User: The target is a kinesin light chain from a sordariomycete fungus, possibly just one domain of it. What is the site like for this 64-residue minibinder?

Target sequence: MKLGADYPSMLISMANLASTYRNQGRWKDAEELEVQVMETSKMKLGVDHPSTLTSMANLALTFSNQGRWKDAEELQVQVMETRKTKLGADHPDTLTSMANLASTYRNQGQCKDAKELQVQVMETSKTERERDVFNAQRARGAPASRGACGVQKTI

Starting binder: SMKEKILEKAREIGEKKGLDISEYTDVDDEELLASVLKVSSEVSRDIAGVLLIAMAQVVREEAQ

In silico complex, binder last:
């Protein structure tokens, strides 16, 4: 087989290597691979393809790990809106995208936006989804009721 | 050829990273593909990353 004809396996290998780099804290190396996966997926499969959306979500995670919240938000909004349109608001992948975006809003201090998404996730899904997001925050030692958005404690 | 384009880009990327890809310049297409898809060590992993980036760039250029 020709090298160019096996691009799906290439993309999978790149995504796996990027995940390994993220686990090692090598955010720049992960980002470099993830950009290539996203760009190649967009060209070969289209911007709305599930694999392309996954690549965008992975790159957003890498941006989040670098504290690049605005860059993460840009990708996460696109992924969430596309999944909402293609899969529906109740789909687990859409709910995951909403939770990820809510976390990004929380880290930016956009508490109203984060709460609005969290309410939608709660109303559509069981508390297990919301607990997974909050458990990750709690595992870092933060008080359960306070994240970056503790300023709005009376409303 | 596609292999030659990939190796040219990979050499350039590798030089920026201080990585040598010369081990892969004389392998055939199937062996090159198998090497980059089968990541097994940190050193091999970093070189595989360079080769995969180069391959992705060439795949997009050939599609244009």
């Amino acid at each position: 087989m020709k090298l160019g004809a096996d691009y799906p396996s290439m993309l999978i290998s790149m995504a796996n290597l990027a995940s390994t780099y993220r686990n090692q804290g090598r955010w720049k190396d992960a980002e470099e691979l993830e950009v290539q996966v996203m760009e190649t997926s967009k060209m070969k499969l289209g911007v709305d393809h599930p694999s392309t959306l996954t690549s965008m979500a992975n790159l957003a995670l890498t941006f989040s790990n670098q504290g690049r919240w605005k860059d993460a938000e840009e990708l996460q909004v696109q992924v969430m809106e596309t999944r909402k349109t293609k899969l529906g608001a109740d789909h687990p992948d859409t709910l995951t995208s909403m939770a990820n975006l809510a976390s990004t809003y929380r880290n930016q201090g956009q508490c109203k936006d984060a709460k609005e998404l969290q309410v939608q996730v709660m109303e559509t899904s069981k508390t297990e989804r919301e607990r997974d997001v909050f458990n990750a925050q709690r595992a870092r030692g933060a008080p359960a009721s306070r994240g970056a958005c503790g300023v709005q404690k009376t409303i | 050829s596609m292999k030659e384009k990939i190796l040219e880009k990979a050499r350039e990327i590798g030089e920026k990273k201080g990585l040598d890809i010369s081990e892969y310049t004389d392998v055939d297409d199937e062996e090159l593909l198998a090497s980059v898809l089968k990541v097994s060590s940190e050193v091999s992993r970093d070189i595989a990353g360079v080769l995969l980036i180069a391959m992705a760039q060439v795949v997009r250029e050939e599609a244009q």

Model: The site is mostly helical. Nonpolar target residues such as Leu3, Met10, Met14, Leu17 and Leu33 lie alongside polar ones such as Arg26, Glu32, Gln36 and Thr40. All structures and binding outcomes here are computed, not measured.

User: Binder Arg60, in helix 3, hydrogen-bonds to target Thr40 and to Gln36, including its backbone, and rests against Glu39 and Met43. How does Arg60His compare with the starting design, our baseline?

Model: It falls short in predicted affinity. His60 keeps only the contact with target Met43, probably because its short ring cannot reach arginine's hydrogen-bond partners.

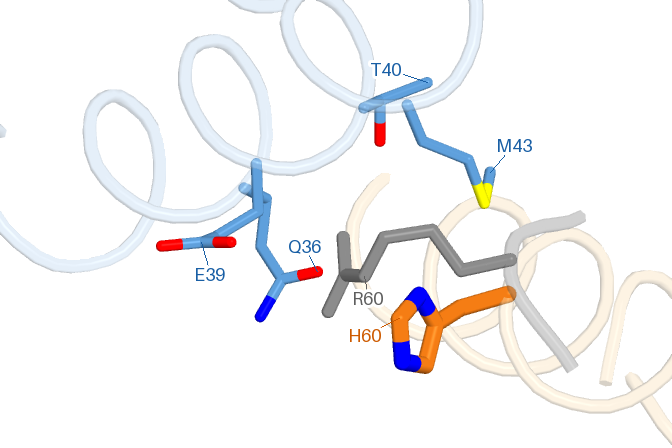
Arg60His near target Gln36, Glu39, Thr40 and Met43, with the old side chain gray, the new one orange and the target blue. The close-ups each come from a single predicted structure, whose polar contacts are dashed; the description keeps to bonds found in a majority of the models.

User: In helix 3, binder Arg45 lies against target Leu17, Thr20 and Tyr21, and binder Ala63 touches target Met43. Would Arg45Gln/Ala63Arg make binding worse or better?

Model: Far worse, in the prediction. No reliable bound structure emerges, so neither edit can be singled out.

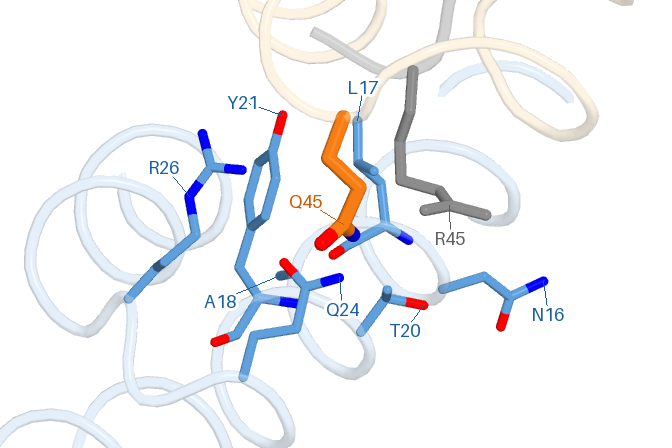
Arg45Gln overlaid on the baseline pose, near target Leu17, Thr20 and Tyr21.

User: Binder Lys17, in helix 1, forms salt bridges with target Asp29 and Glu32. Does Lys17Met/Arg45His, which also replaces the arginine by target Tyr21, compromise binding?

Model: Yes, predicted binding drops steeply, and the binder's placement is uncertain. Methionine cannot form salt bridges, which may matter, but the histidine could also be responsible.

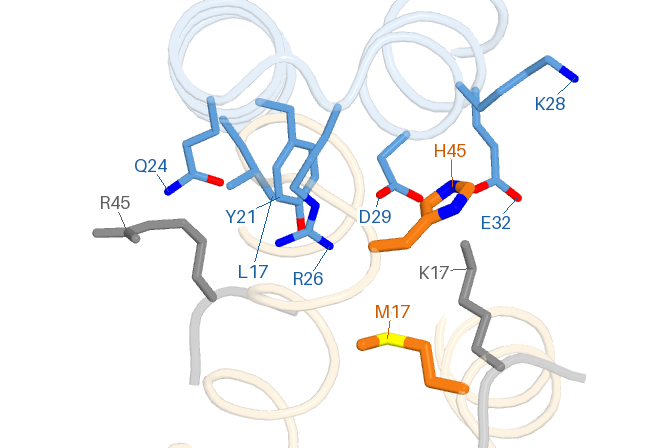
Lys17Met/Arg45His overlaid on the baseline pose, near target Leu17, Tyr21, Asp29 and Glu32.

User: Does Arg60Thr, replacing the arginine bonded to target Gln36 and Thr40, hold the target more firmly?

Model: No, less firmly, as modelled. Thr60 still hydrogen-bonds to target Thr40 and touches Met43, but seems too short to reach Gln36 and Glu39.

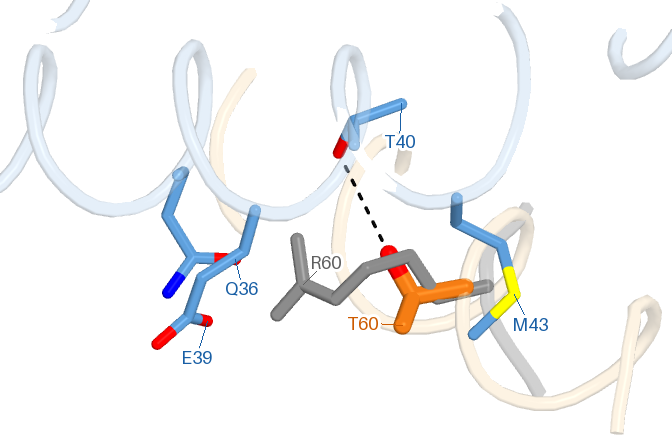
Arg60Thr with target Gln36, Glu39, Thr40 and Met43.

User: Binder Met2, in helix 1, contacts target Leu3 and Gly4, while binder Leu52, in helix 3, covers target Met10, Ser13 and Met14. Does Met2Ala/Leu52Gly make a better binder?

Model: No, a much worse one is predicted, with no dependable pose. Both edits remove nonpolar surface, and glycine may also loosen the helix.

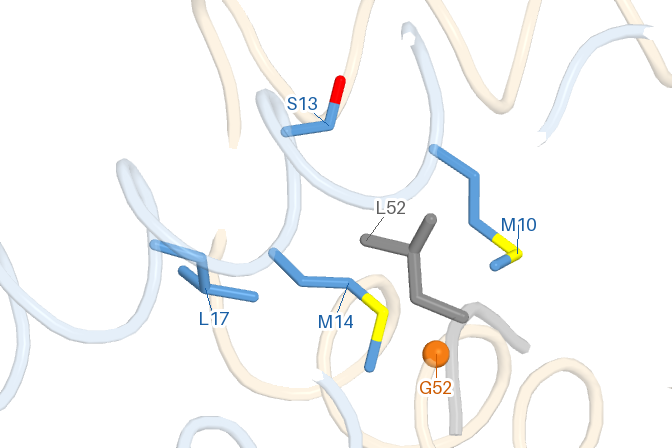
Leu52Gly overlaid on the baseline pose, near target Met10, Ser13 and Met14.

User: Binder Ile53, in helix 3, nestles against target Glu32, Leu33 and Gln36. How does Ile53Glu/Arg60Lys, which also changes the neighboring hydrogen-bond donor, compare?

Model: Its computed binding falls far below the baseline, and the model cannot settle on a complex. A carboxylate beside target Glu32 and Leu33 is plausibly unfavorable, though the lysine may contribute.

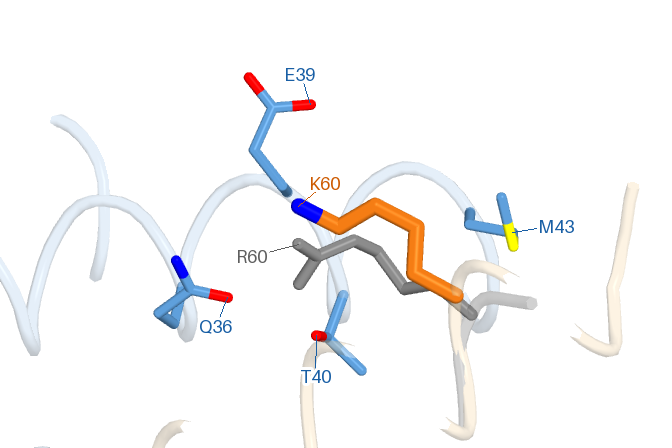
Arg60Lys overlaid on the baseline pose, near target Gln36, Glu39 and Thr40.

User: Binder Gln57, in helix 3, only grazes target Gln36, to which binder Arg60 bonds. Would Gln57Tyr/Arg60Ser be worse or better?

Model: Worse, by prediction. Tyr57 still just grazes target Gln36, and Ser60 merely brushes Thr40 and Met43. The lost hydrogen bonds are the likely cost, as with the other short replacements at 60.

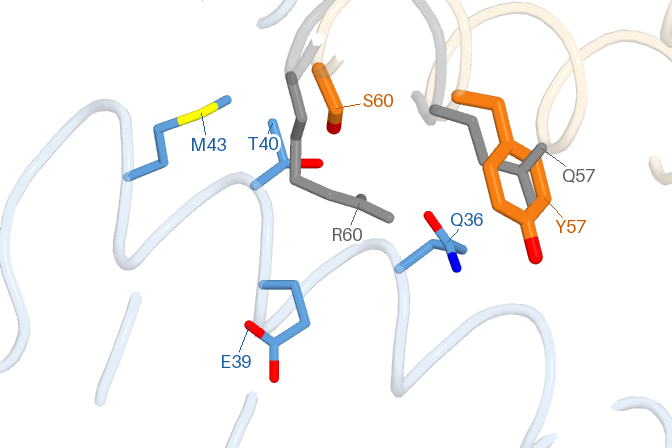
Gln57Tyr/Arg60Ser with target Gln36, Glu39, Thr40 and Met43.

User: Binder Ser41, in a loop, has no lasting target contact, and binder Val59, in helix 3, touches target Met10. Does Ser41Lys/Val59Leu compromise binding?

Model: No, it roughly matches the baseline's predicted affinity. Lys41 makes no lasting contact either, while Leu59 trades target Met10 for Gly4, Tyr7 and Lys44, perhaps an even exchange. The baseline stays.

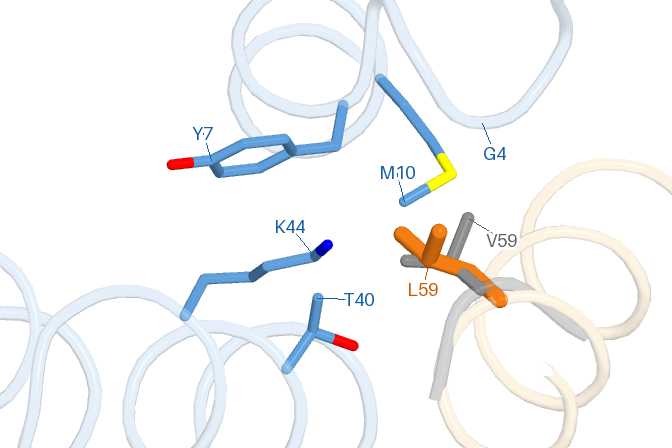
Val59Leu with target Gly4, Tyr7, Met10 and Lys44.

User: Binder Leu33, in helix 2, sits against target Leu3 and Asp6. Does Leu33Ile/Arg60Lys, again replacing the arginine at target Gln36 and Thr40, bind more firmly?

Model: No, it is expected to bind less firmly. Ile33 touches target Met1 and Leu3. Lys60 gains a salt bridge with target Glu39 and keeps a hydrogen bond to Gln36, but loses those to Thr40 and the Gln36 backbone. Either edit could account for the decline.

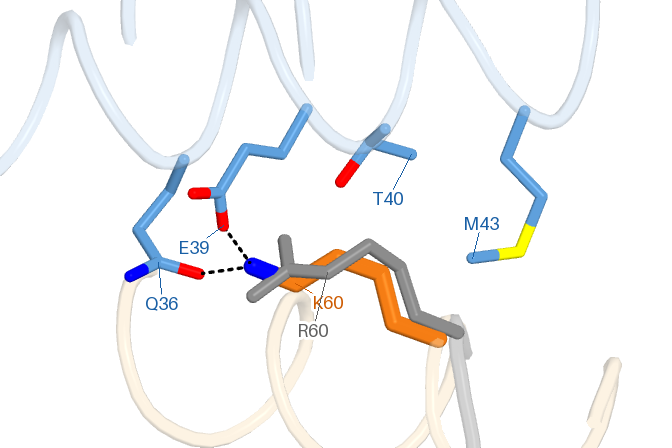
Arg60Lys with target Gln36, Glu39, Thr40 and Met43.

User: Binder Ala34, in helix 2, makes no persistent target contact, and binder Gly49, in helix 3, skims target Leu17 and Leu33. Does Ala34Ser/Gly49Ala make a better binder?

Model: Yes, by prediction, and it becomes the baseline. Ser34 remains uninvolved, while Ala49 fits against target Tyr21 and Leu33. Its methyl group may fill a small gap and steady the helix, although the edits are not tested separately. Nearby contacts shift too, with binder Met55 and Val59 reaching target Leu3.

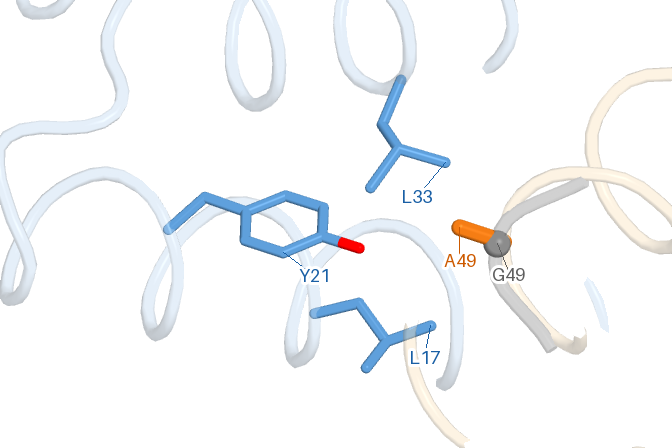
Gly49Ala with target Leu17, Tyr21 and Leu33.

User: Binder Ala63, near the end of helix 3, touches target Met43. How does Ala63Gly compare with this baseline?

Model: The predictions match closely. Gly63 hardly reaches target Met43, suggesting that this peripheral contact adds little. The edit is not kept.

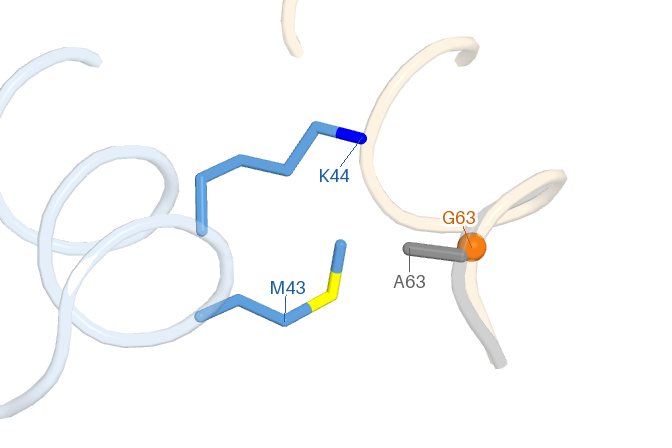
Ala63Gly with target Met43 and Lys44.

User: Binder Ala56, midway along helix 3, rests on target Met14. Would Ala56Trp be worse or better?

Model: Far worse in the model, which finds no trustworthy arrangement. The helix probably lies too close to the target here to admit an indole ring.

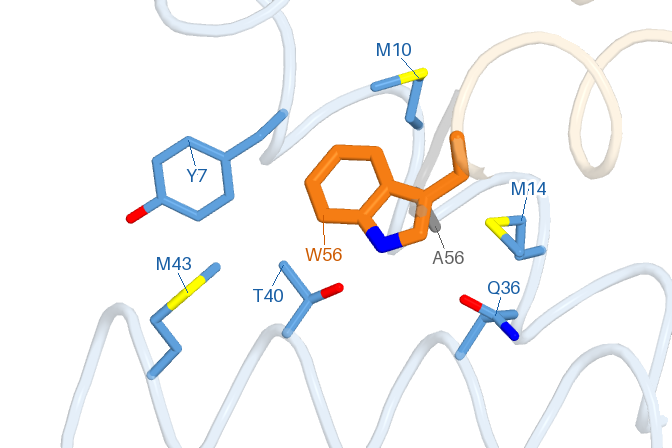
Ala56Trp with target Met10, Met14, Gln36 and Thr40.

User: Binder Leu52 now contacts target Met14, and binder Arg60 retains its bonds to target Gln36 and Thr40. Does Leu52Ile/Arg60His compromise binding?

Model: Yes, severely in the prediction, leaving no credible pose. His60 alone was a setback on the earlier baseline, and isoleucine's branch next to the backbone may add a poor fit.

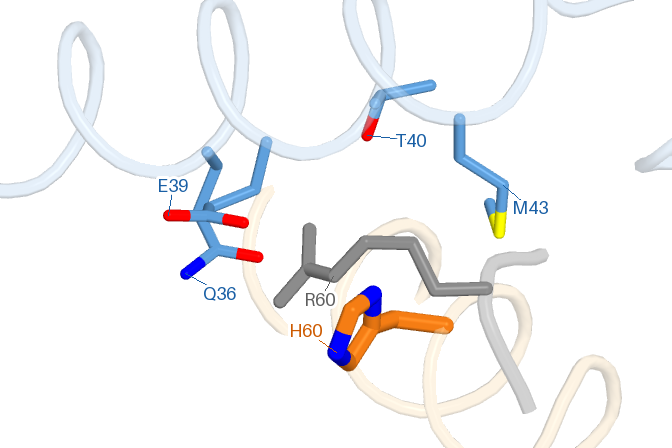
Arg60His with target Gln36, Glu39, Thr40 and Met43.

User: Does Arg60Lys by itself, at that same patch around target Gln36 and Thr40, bind more firmly?

Model: No, less firmly, as computed. Lysine again forms a salt bridge with target Glu39 but misses the hydrogen bonds to Thr40 and the Gln36 backbone. Positive charge seems insufficient without arginine's broad guanidinium group, which can serve several partners at once.

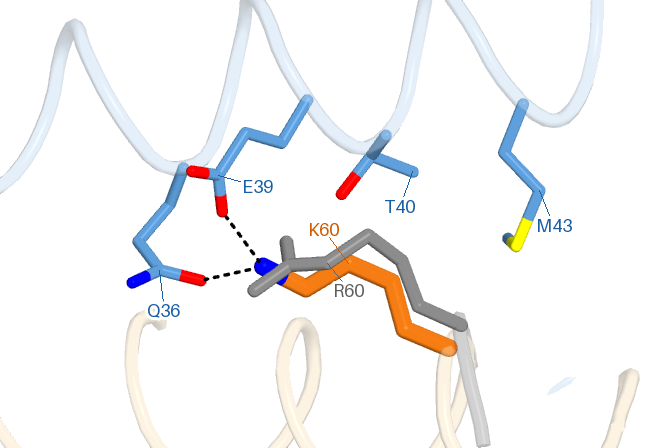
Arg60Lys alone, with target Gln36, Glu39, Thr40 and Met43.

User: In the baseline, binder Arg45 leans on target Leu17. Does Arg45Asp make a better binder?

Model: Yes, predicted binding improves, and this becomes the baseline. Asp45 keeps the contact with target Leu17 and adds a backbone hydrogen bond with Tyr21. Binder Leu37 gains target Ser9 and Met10, while binder Lys17 loses its salt bridge to target Asp29. A negative charge may suit the neighborhood of target Arg26, something the earlier glutamine and histidine, each paired with another edit, could not offer.

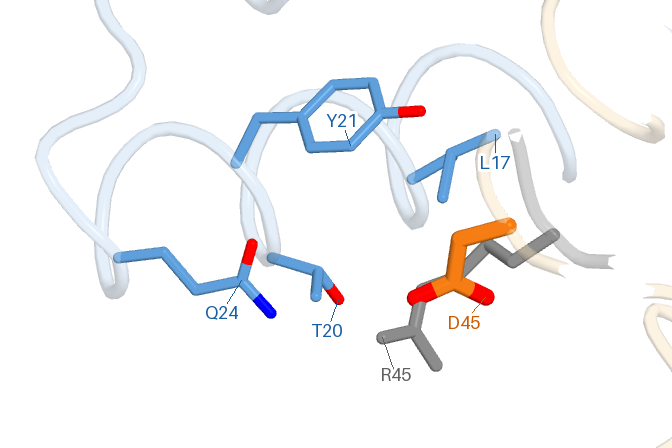
Arg45Asp with target Leu17, Thr20, Tyr21 and Gln24.

User: Binder Glu30, in helix 2, has no stable target contact, and binder Leu52 now spans target Met10, Ser13 and Met14. How does Glu30Asp/Leu52Gln compare?

Model: It outperforms the baseline in predicted affinity and is carried forward. Asp30 makes no stable contact, and Gln52 touches only target Met14. Binder Asp29 gains target Leu3, and binder Val36 gains target Met10, while binder Val59 loses both. These contacts do not clearly explain the gain, and neither edit can take sole credit.

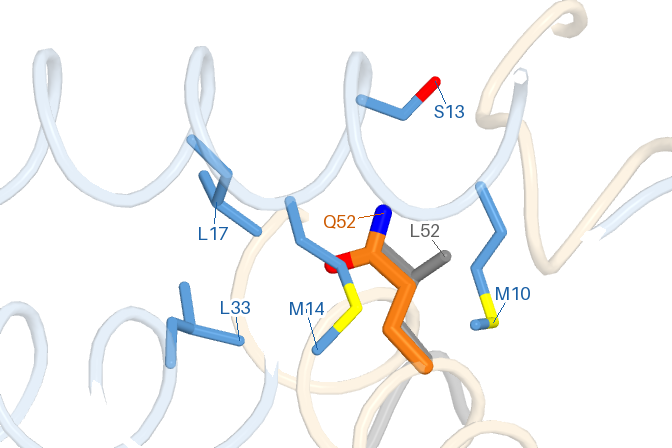
Leu52Gln with target Met10, Ser13, Met14 and Leu17.

User: Which design is best overall, and what does this target want?

Model: The best carries Glu30Asp/Ala34Ser/Arg45Asp/Gly49Ala/Leu52Gln. It is predicted to bind far better than the start, with a confidently modelled interface.

Final binder: SMKEKILEKAREIGEKKGLDISEYTDVDDDELLSSVLKVSSEVSDDIAAVLQIAMAQVVREEAQ

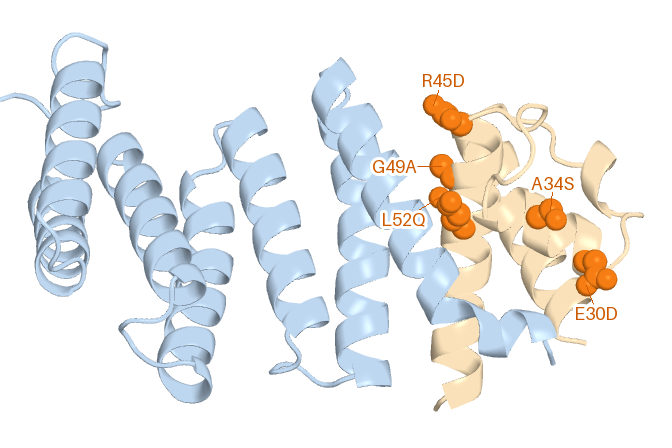
The final complex, with the target pale blue, the binder pale orange and the side chains that differ from the start as orange spheres.

The predictions favor an interface built on binder helix 3. They favor arginine at 60, bonded to target Gln36 and Thr40, and aspartate at 45, beside target Leu17 and Tyr21. Small side chains suit 49 and 56, with alanine at both. Binder Ile53 meets target Leu33, and glutamine is accepted at 52, against target Met14.

Around this, the favored design keeps nonpolar binder Met2, Leu32, Leu33, Val36, Leu37 and Met55 over target Leu3 and Met10. Salt bridges join binder Lys17 to target Glu32 and binder Asp46 to target Arg26, though their worth is not tested in isolation. Binder positions 59 and 63 tolerate the modest changes tried.

The predictions argue against replacing Arg60, even with lysine, and against bulk at 56. Glycine or isoleucine at 52 and glutamate at 53 also look risky, although each appears only alongside another edit.